# Designing a minibinder against a bacterial VOC domain, substitution by substitution

Let us begin with the two sequences. The target is a VOC domain-containing protein from bacteria, and the binder is a 63-residue minibinder.

Target: MKMNHVGIMVGDMDQAVEFYTQVLGLRLIMNNTKIIEERKTAIGRMCIAVFGEGFDSFNIAHMVTTDGIGVELFEMKHRAERHDLDFSRLGIFHFCLQTGDFETVMRKTEEYGGKVRMDVMRYHPDDDNKPAKMVYLEDPFGNLFELYSHSYEETYATDYE

Starting binder: DLEEILYEAHEIVNELYYADIKAFFKLNRLANQMERAFDDGDEAEFLELYDEFVEEVEKAEKQ

Here is the predicted structure of the unmutated complex.
């Protein structure tokens, strides 16, 4: 199996597209489209099966990472203003993006209405051969994400003998 | 009424989302502009955008 895409619920599509393109550098493929609730088409019936009757409408935008992973933004008509960060609930906890420029992304995150949650942490502060580092952030809607300096395998995989 | 026209415009765009991607991009932009005009209470702008929307639908049907 390959990772194909993730879906992210957002509070305002224009603000979200600005954040994910200007701060996180994602490429917009298909901009803001309103999908209405209807049973005439196969896609309309699929949306009702997924969201239930009464979702009324939602807006969607399609983006992609530099390595080809899709990111779909969803603004439901009937939505909370913000993601409730309640870690006692089950679900997707966060996503992670890789960058070489933590300072620029962290500064722009706050400039564009997000939040930097911690100081940058090095995974192996005593080993100069393992320089991997990370930070947790929030988008403007409280969706949690990380920045990694290195790939997942470089960060965690070891060839100790 | 304008709300019903706007609903039908989104319905047309949604059908093209799955069937005709080239017509979709142009009509989707127009439908979004109509919605902004509707939300702003700008009936004159809404009706101008709707005329353009209808013209583009007719152009797409000829292809």
């Amino acid at each position: 199996m390959k990772m194909n895409h993730v879906g992210i619920m957002v509070g305002d599509m224009d603000q979200a597209v600005e954040f994910y393109t200007q701060v996180l550098g994602l490429r917009l493929i298909m901009n803001n489209t309103k999908i209405i609730e209807e049973r005439k088409t196969a896609i309309g019936r699929m949306c009702i099966a997924v969201f239930g009757e009464g979702f009324d409408s939602f807006n969607i935008a399609h983006m992609v990472t530099t390595d080809g992973i899709g990111v779909e933004l969803f603004e439901m008509k009937h939505r909370a203003e913000r993601h409730d960060l309640d870690f006692s609930r089950l679900g997707i906890f966060h996503f992670c993006l890789q960058t070489g420029d933590f300072e620029t992304v962290m500064r722009k995150t706050e400039e564009y209405g997000g939040k930097v949650r911690m100081d940058v942490m090095r995974y192996h502060p005593d080993d100069d051969n393992k320089p991997a580092k990370m930070v947790y952030l929030e988008d403007p809607f409280g969706n949690l994400f990380e920045l990694y300096s290195h790939s997942y395998e470089e960060t965690y995989a070891t060839d100790y003998e | 009424d304008l709300e019903e026209i706007l609903y039908e415009a989104h319905e047309i765009v949604n059908e093209l989302y799955y069937a005709d991607i080239k017509a979709f991009f142009k009509l989707n932009r127009l439908a979004n502009q109509m919605e902004r005009a509707f939300d702003d209470g700008d009936e004159a702008e809404f009706l101008e955008l709707y005329d353009e929307f209808v013209e583009e639908v007719e152009k797409a049907e000829k292809q």

Every structure and every outcome in this talk was computed; no affinity was measured, so the verdicts are predictions.

The site under discussion was a strand of the target running from M30 through T33, K34, I35 and I36, with the loops on either side and a neighbouring helix carrying A42, I43 and M46. It offered greasy isoleucines, charged K34, E38 and K40, and exposed strand backbone. The binder's first two helices are the ones to watch. At the outset, the model could not place the starting binder on the target with any confidence.

## F24I and F25N

The first design carried two substitutions in helix 2 of the binder, F24I and F25N. With no reliable placement of the parent sequence, neither phenylalanine could be assigned a contact. The pair was predicted to be damaging, so the parent sequence stayed as it was. The new side chains had no dependable position either. Two aromatic rings were lost together, and their effects cannot be separated.

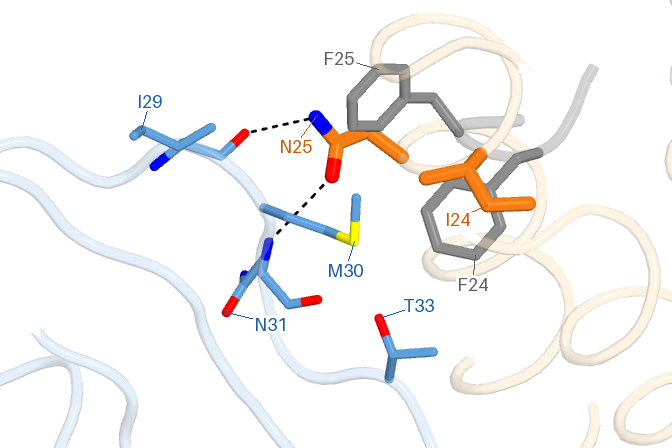
Close-up of F24I and F25N, with the old side chains in gray, the new ones in orange and target residues I29, M30, N31 and T33 in blue. Dashes in these pictures mark polar contacts in a single prediction; only those that persist from model to model count as bonds in the text.

## N32H

Next came N32H, also in the binder's helix 2, replacing a small amide with a bulkier imidazole ring. The role of the binder's N32 was still unknown. The design was less likely to bind, by the model, and was set aside. H32 was not placed reliably, so the contacts offer no explanation.

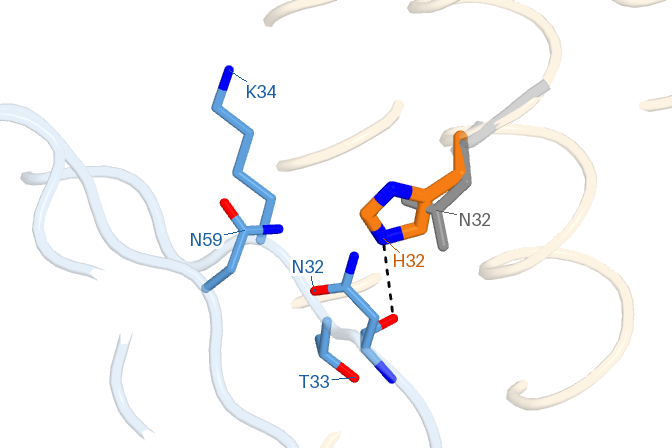
Close-up of N32H, with target residues N32, T33, K34 and N59 drawn.

## E35L

E35L swapped an acid in helix 2 for a greasy leucine. What E35 did at the interface could not yet be read. Predicted affinity was lower, and the parent sequence was kept. Losing a negative charge may have mattered on a target with lysines at this site, but no trustworthy contact supported that idea.

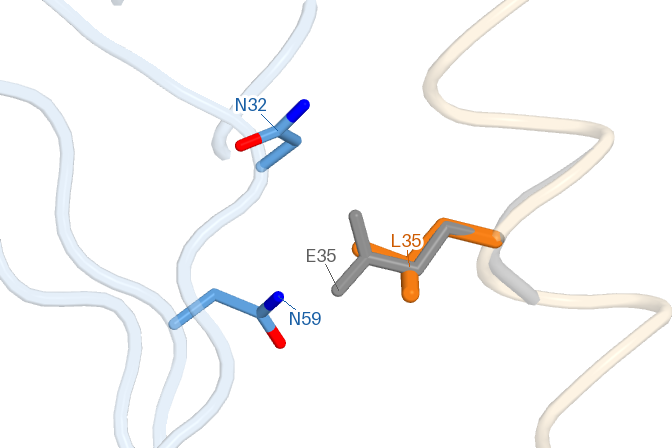
Close-up of E35L, with the old binder laid onto the new pose and target residues N32 and N59 drawn.

## E35K

At the same position, E35K reversed the charge instead of removing it. The parent sequence still gave no dependable contacts for E35. This design, too, was expected to be a weaker binder and was not carried forward. K35 had no reliable placement, though a preference for an acid here would fit both results.

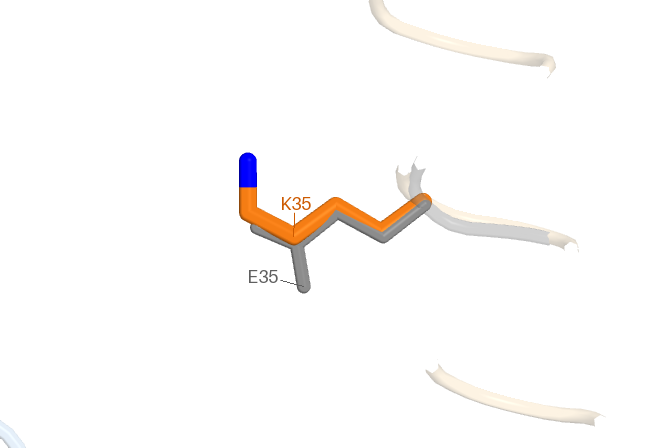
Close-up of E35K, with the old binder laid onto the new pose and no target residue close enough to be drawn.

## Y17N

Y17N moved to helix 1, trading a large aromatic side chain for a small polar one. Again, the starting contacts were unknown. The substitution was predicted to diminish binding, and Y17 was retained. The loss of aromatic surface is a plausible reason, but the uncertain placement could not confirm it.

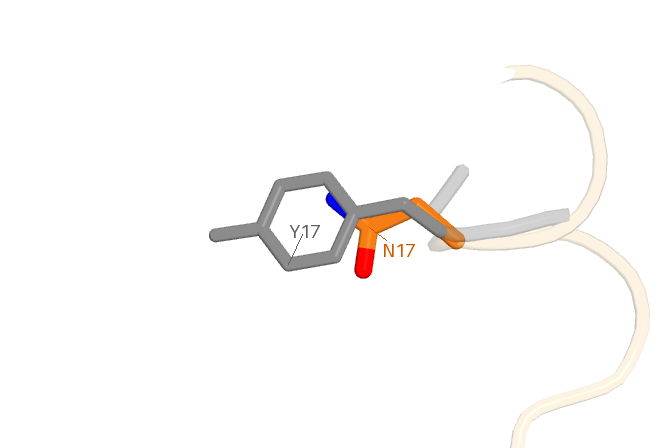
Close-up of Y17N, with the old binder laid onto the new pose and no target residue close enough to be drawn.

## I21S and F25D

Two substitutions then arrived together: I21S in the loop between the helices, and F25D in helix 2. Both replaced greasy side chains with polar ones, and neither old residue had a known contact. By the model, this design was far more likely to bind, and both changes entered the parent sequence.

The binder now had a readable placement, yet neither S21 nor D25 held a lasting contact with the target. Any benefit was therefore probably indirect, perhaps from exposing less greasy surface. The pair was never split, so neither change can claim the credit.

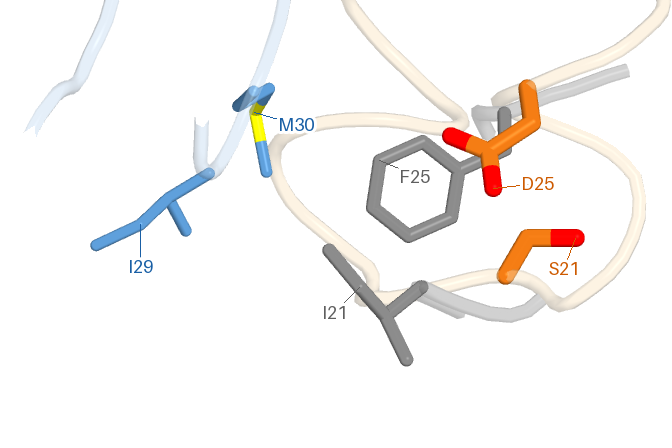
Close-up of I21S and F25D, with target residues I29 and M30 drawn.

## N14L

With contacts now visible, N14L tested the middle of helix 1. In the parent sequence, the side chain of N14 hydrogen-bonded to the backbone of the target's K34 and I36 and rested against I35. The substitution was predicted to be severely damaging and was dropped. Reliable placement was lost. Leucine could still offer greasy contact, but it cannot form side-chain hydrogen bonds, which is the likely problem.

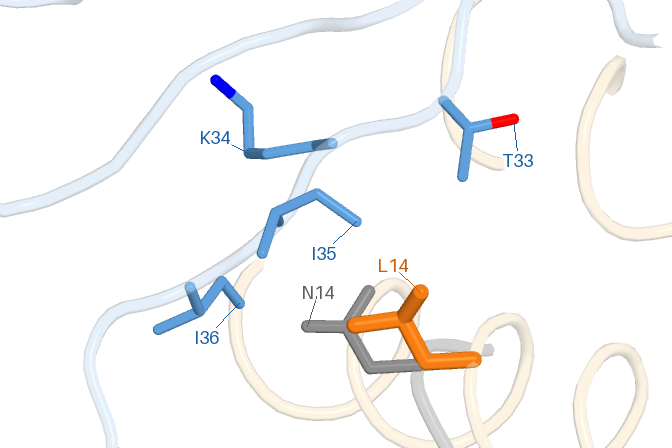
Close-up of N14L, with target residues T33, K34, I35 and I36 drawn.

## Y7W and N14L

N14L came back alongside Y7W, nearer the start of helix 1. Y7 had been touching the target's I36, while N14 made the backbone hydrogen bonds just described. Predicted affinity was much lower, and neither change was kept. No dependable contacts remained. N14L had already been heavily damaging alone, so this design says little about tryptophan at position 7.

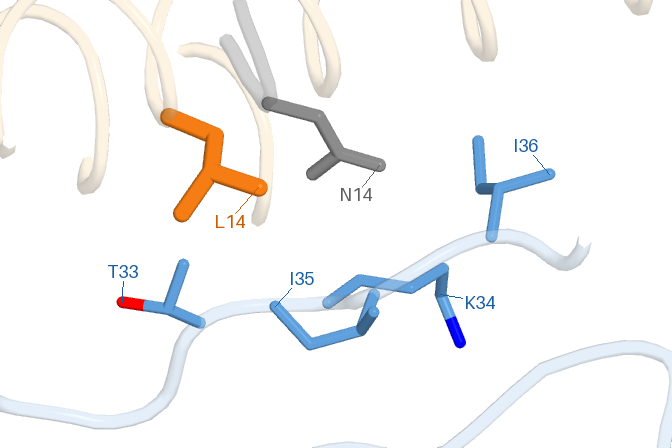
Close-up of N14L from the design that also carried Y7W, with target residues T33, K34, I35 and I36 drawn.

## E35T and R36A

This design changed two neighbours in helix 2, E35T and R36A. E35 had formed a salt bridge with the target's K34, and R36 had formed one with D14. The pair was expected to make a weaker binder, and the parent sequence held. Neither T35 nor A36 kept a stable contact. Losing two charge pairings is a natural explanation, though the share due to each is unknown.

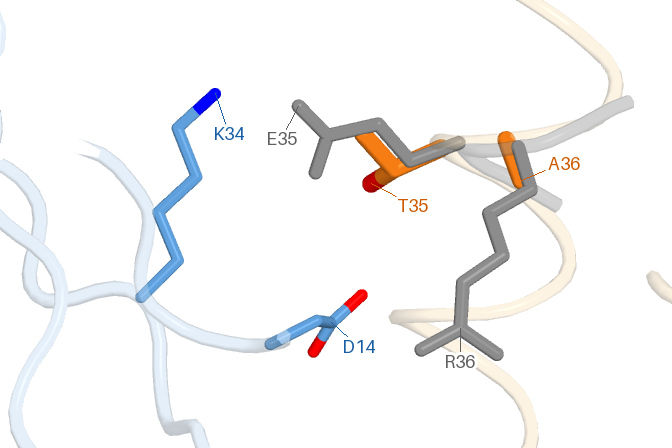
Close-up of E35T and R36A, with target residues D14 and K34 drawn.

## N14D

N14D was a subtler test, exchanging an amide for a similarly sized acid. The parent N14 bonded to the backbone of both K34 and I36 and lay against I35. Even so, the design was far less likely to bind, by the model, and was rejected. D14 of the binder kept the contact with I35 and the hydrogen bond at I36, but lost the one at K34. That missing bond may account for part of the drop.

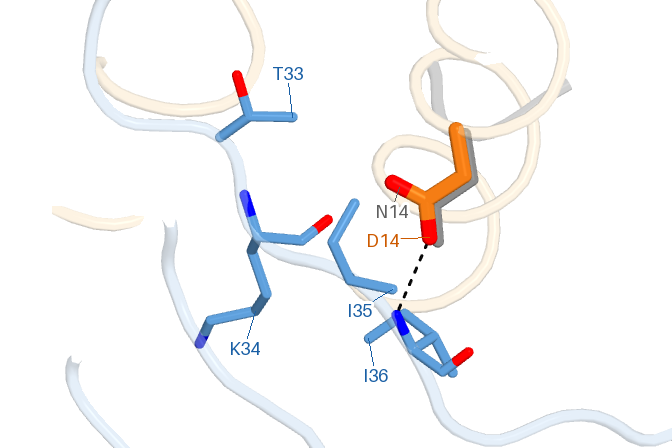
Close-up of N14D, with target residues T33, K34, I35 and I36 drawn.

## H10Y and N14I

Here H10Y joined N14I in helix 1. H10 had sat against the target's K34 and I36, while N14 held its two backbone hydrogen bonds. Together the substitutions were predicted to diminish binding greatly, and both were discarded. The placement was no longer reliable. Isoleucine cannot replace the amide's hydrogen bonds, but the part played by H10Y remains open.

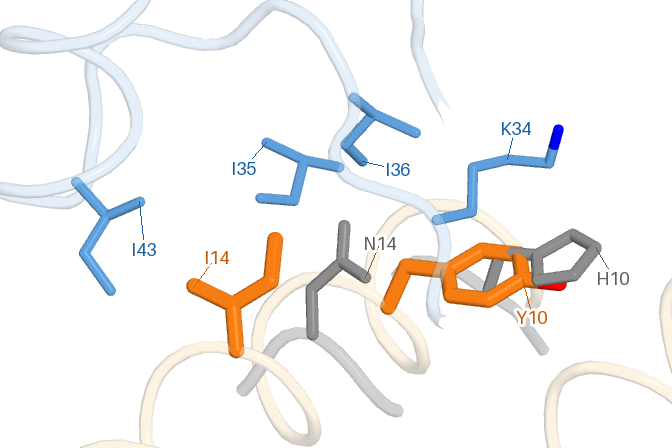
Close-up of H10Y and N14I, with target residues K34, I35, I36 and I43 drawn.

## H10R

H10R then changed position 10 alone, putting a longer, positively charged side chain where H10 had touched K34 and I36. The outcome was a lower predicted affinity, and H10 stayed. R10 still reached both target residues, and Y17 even gained contact with T33. The contact list therefore does not explain the loss; like charges near K34 are one possible cause.

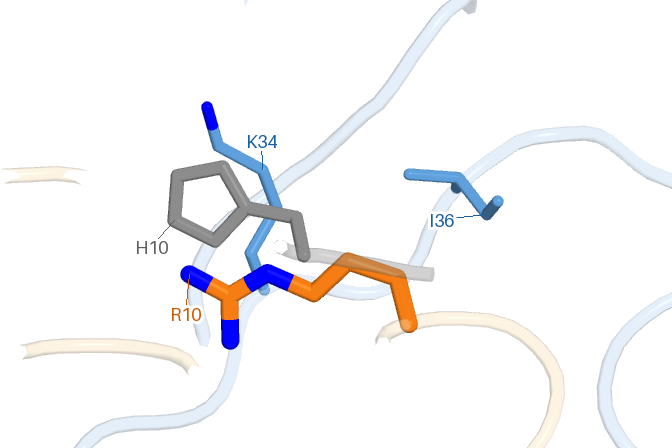
Close-up of H10R, with target residues K34 and I36 drawn.

## Y18K and N32G

Two separate spots changed next: Y18K in the loop and N32G in helix 2. Y18 had rested on the target's I43, and the side chain of the binder's N32 had hydrogen-bonded to the backbone of the target's own N32. The combination was predicted to be strongly damaging and went no further. Neither new residue could be placed with confidence. Losing an aromatic contact and a side-chain hydrogen bond fits the result, without showing which mattered more.

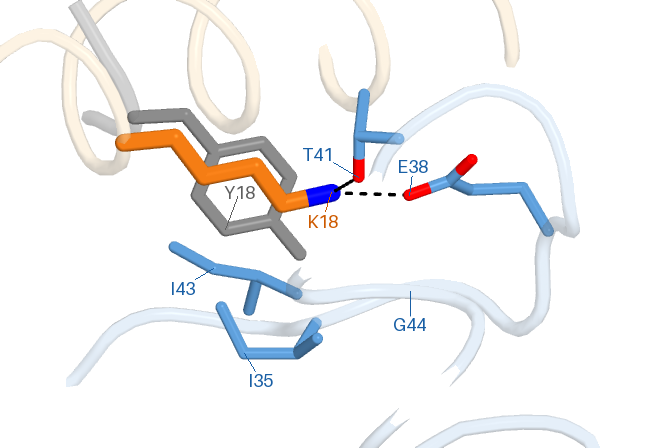
Close-up of Y18K from the design that also carried N32G, with target residues I35, E38, T41, I43 and G44 drawn.

## N14I

N14I was now tried by itself. The starting contacts were the familiar ones: two backbone hydrogen bonds, at K34 and I36, and contact with I35. Again the design was much less likely to bind, by the model, and the asparagine remained. I14 kept touching I35 but formed neither hydrogen bond, and Y17 lost its contact with I35 and its bond to H62. Greasy contact alone evidently did not compensate in the prediction.

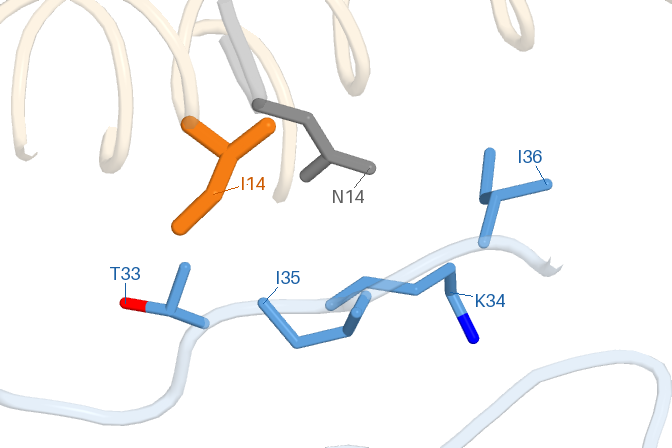
Close-up of N14I, with target residues T33, K34, I35 and I36 drawn.

## Y7K

Y7K replaced an aromatic side chain, previously against the target's I36, with a flexible, positively charged one. This substitution was predicted to be advantageous, and K7 joined the parent sequence. Its own contact with I36 became marginal, while the binder's E11 moved into contact with I36. The acidic E37 of the target lies nearby, so a favourable charge environment is possible, although no salt bridge was seen.

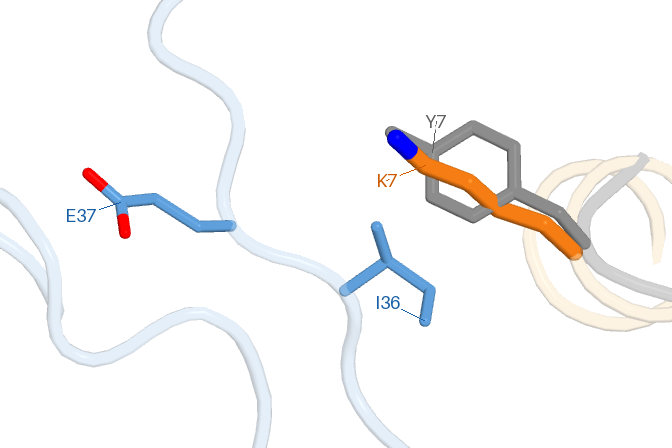
Close-up of Y7K, with target residues I36 and E37 drawn.

## H10E and N14F

The next design paired H10E with N14F. As before, H10 touched K34 and I36, and N14 bonded to the backbone of K34 and I36 while resting on I35. The pair was expected to be a far weaker binder, and the parent sequence was unchanged. Neither new side chain had a dependable position. Phenylalanine lacks the amide's hydrogen-bonding ability, a likely contributor, but the effect of H10E cannot be isolated.

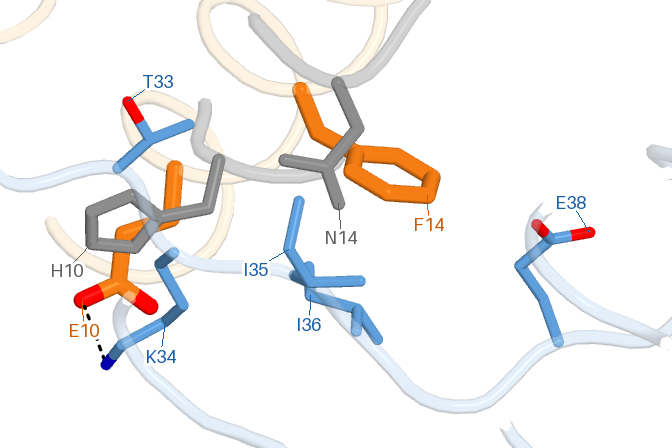
Close-up of H10E and N14F, with target residues T33, K34, I35, I36 and E38 drawn.

## N28S

In helix 2, N28S shortened a polar side chain. N28 had hydrogen-bonded to the backbone of the target's N32 and to T33, and had also lain against T33. The substitution was predicted to diminish binding, so N28 was kept. S28 bonded to N31 instead, R29 gained contact with N31, and E11 lost its contact with I36. The shorter side chain probably could not maintain the original set of contacts.

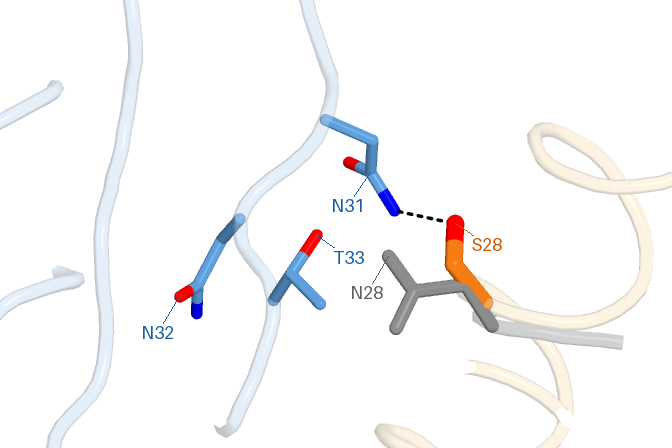
Close-up of N28S, with target residues N31, N32 and T33 drawn.

## E35L, on the newer parent

E35L was tested again, this time where the salt bridge between E35 and the target's K34 could be seen. It was predicted to be heavily damaging, and the glutamate stayed. L35 had no reliable placement. An uncharged leucine cannot pair with lysine, which offers a simple reason for the loss.

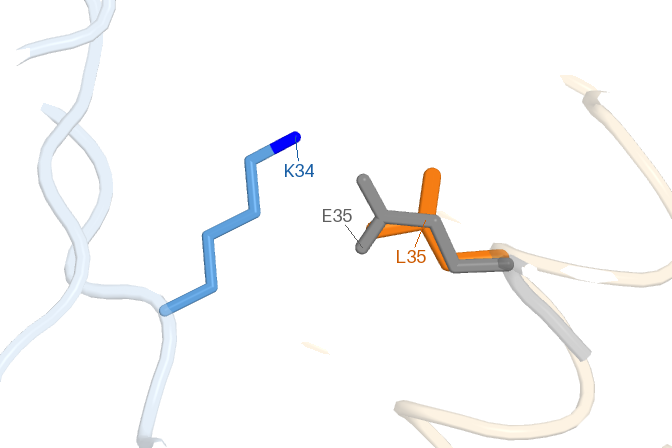
Close-up of E35L on the newer parent sequence, with target residue K34 drawn.

## E11H

E11H replaced an acid in helix 1 that had been resting on the target's I36. Predicted affinity was higher, and H11 was carried forward. The histidine hydrogen-bonded to E38 and touched both E38 and K40. N14 and Y17 gained contact with I43, and Y17 also reached T33, while H10 gave up I36. Removing a negative charge close to E38 probably helped.

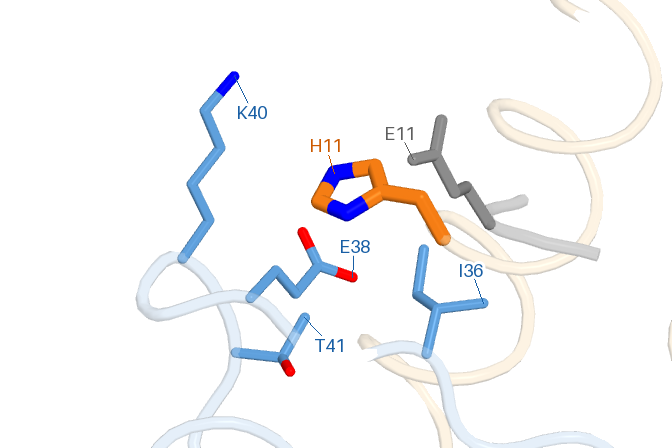
Close-up of E11H, with target residues I36, E38, K40 and T41 drawn.

## The final design

That last design was the overall best, carrying Y7K, E11H, I21S and F25D. By the model, it was far more likely to bind than the starting binder, with a confidently predicted interface.

Final binder: DLEEILKEAHHIVNELYYADSKAFDKLNRLANQMERAFDDGDEAEFLELYDEFVEEVEKAEKQ

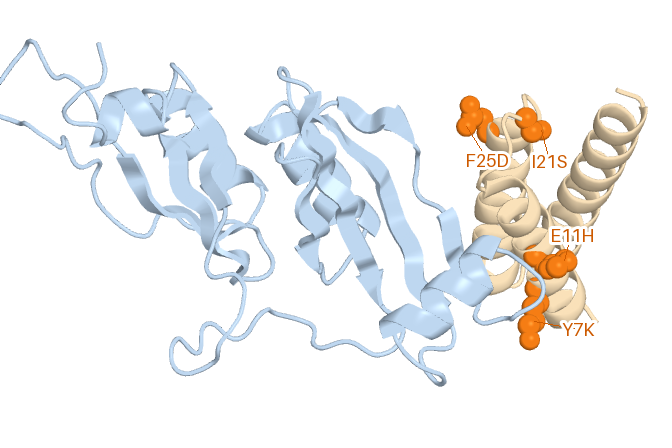
The whole final complex, with the target in pale blue, the binder in pale orange and the side chains that differ from the start as orange spheres.

## What this target wants from a binder

The predictions favored, above all, an asparagine at binder position 14. Its side chain met the exposed backbone at K34 and I36, and leucine, isoleucine and aspartate each failed badly there on their own. Matching its size or its greasy contact was not enough.

Position 35 favored an acid facing K34: leucine was predicted to be worse on two parents, and lysine on one. Position 28 favored asparagine over serine, apparently for its reach to N32 and T33. At position 10, histidine was preferred to arginine, for reasons the contacts left unclear.

Near the target's acidic stretch, lysine at 7 and histidine at 11 were favored over the original tyrosine and glutamate. Aromatic residues suited the isoleucine-rich surface: in the final model, Y17 touched M30, T33, I35, I43 and I60 and bonded to H62, while Y18 covered A42 and I43. The evidence for keeping them is softer, since Y17N was tested before the placement was readable and Y18K came with N32G.

Polar residues at 21 and 25 were favored as a pair, with the credit undivided. The choices to avoid, according to these predictions, are greasy replacements for N14, loss of the negative charge at E35, and an acid at position 11 beside E38.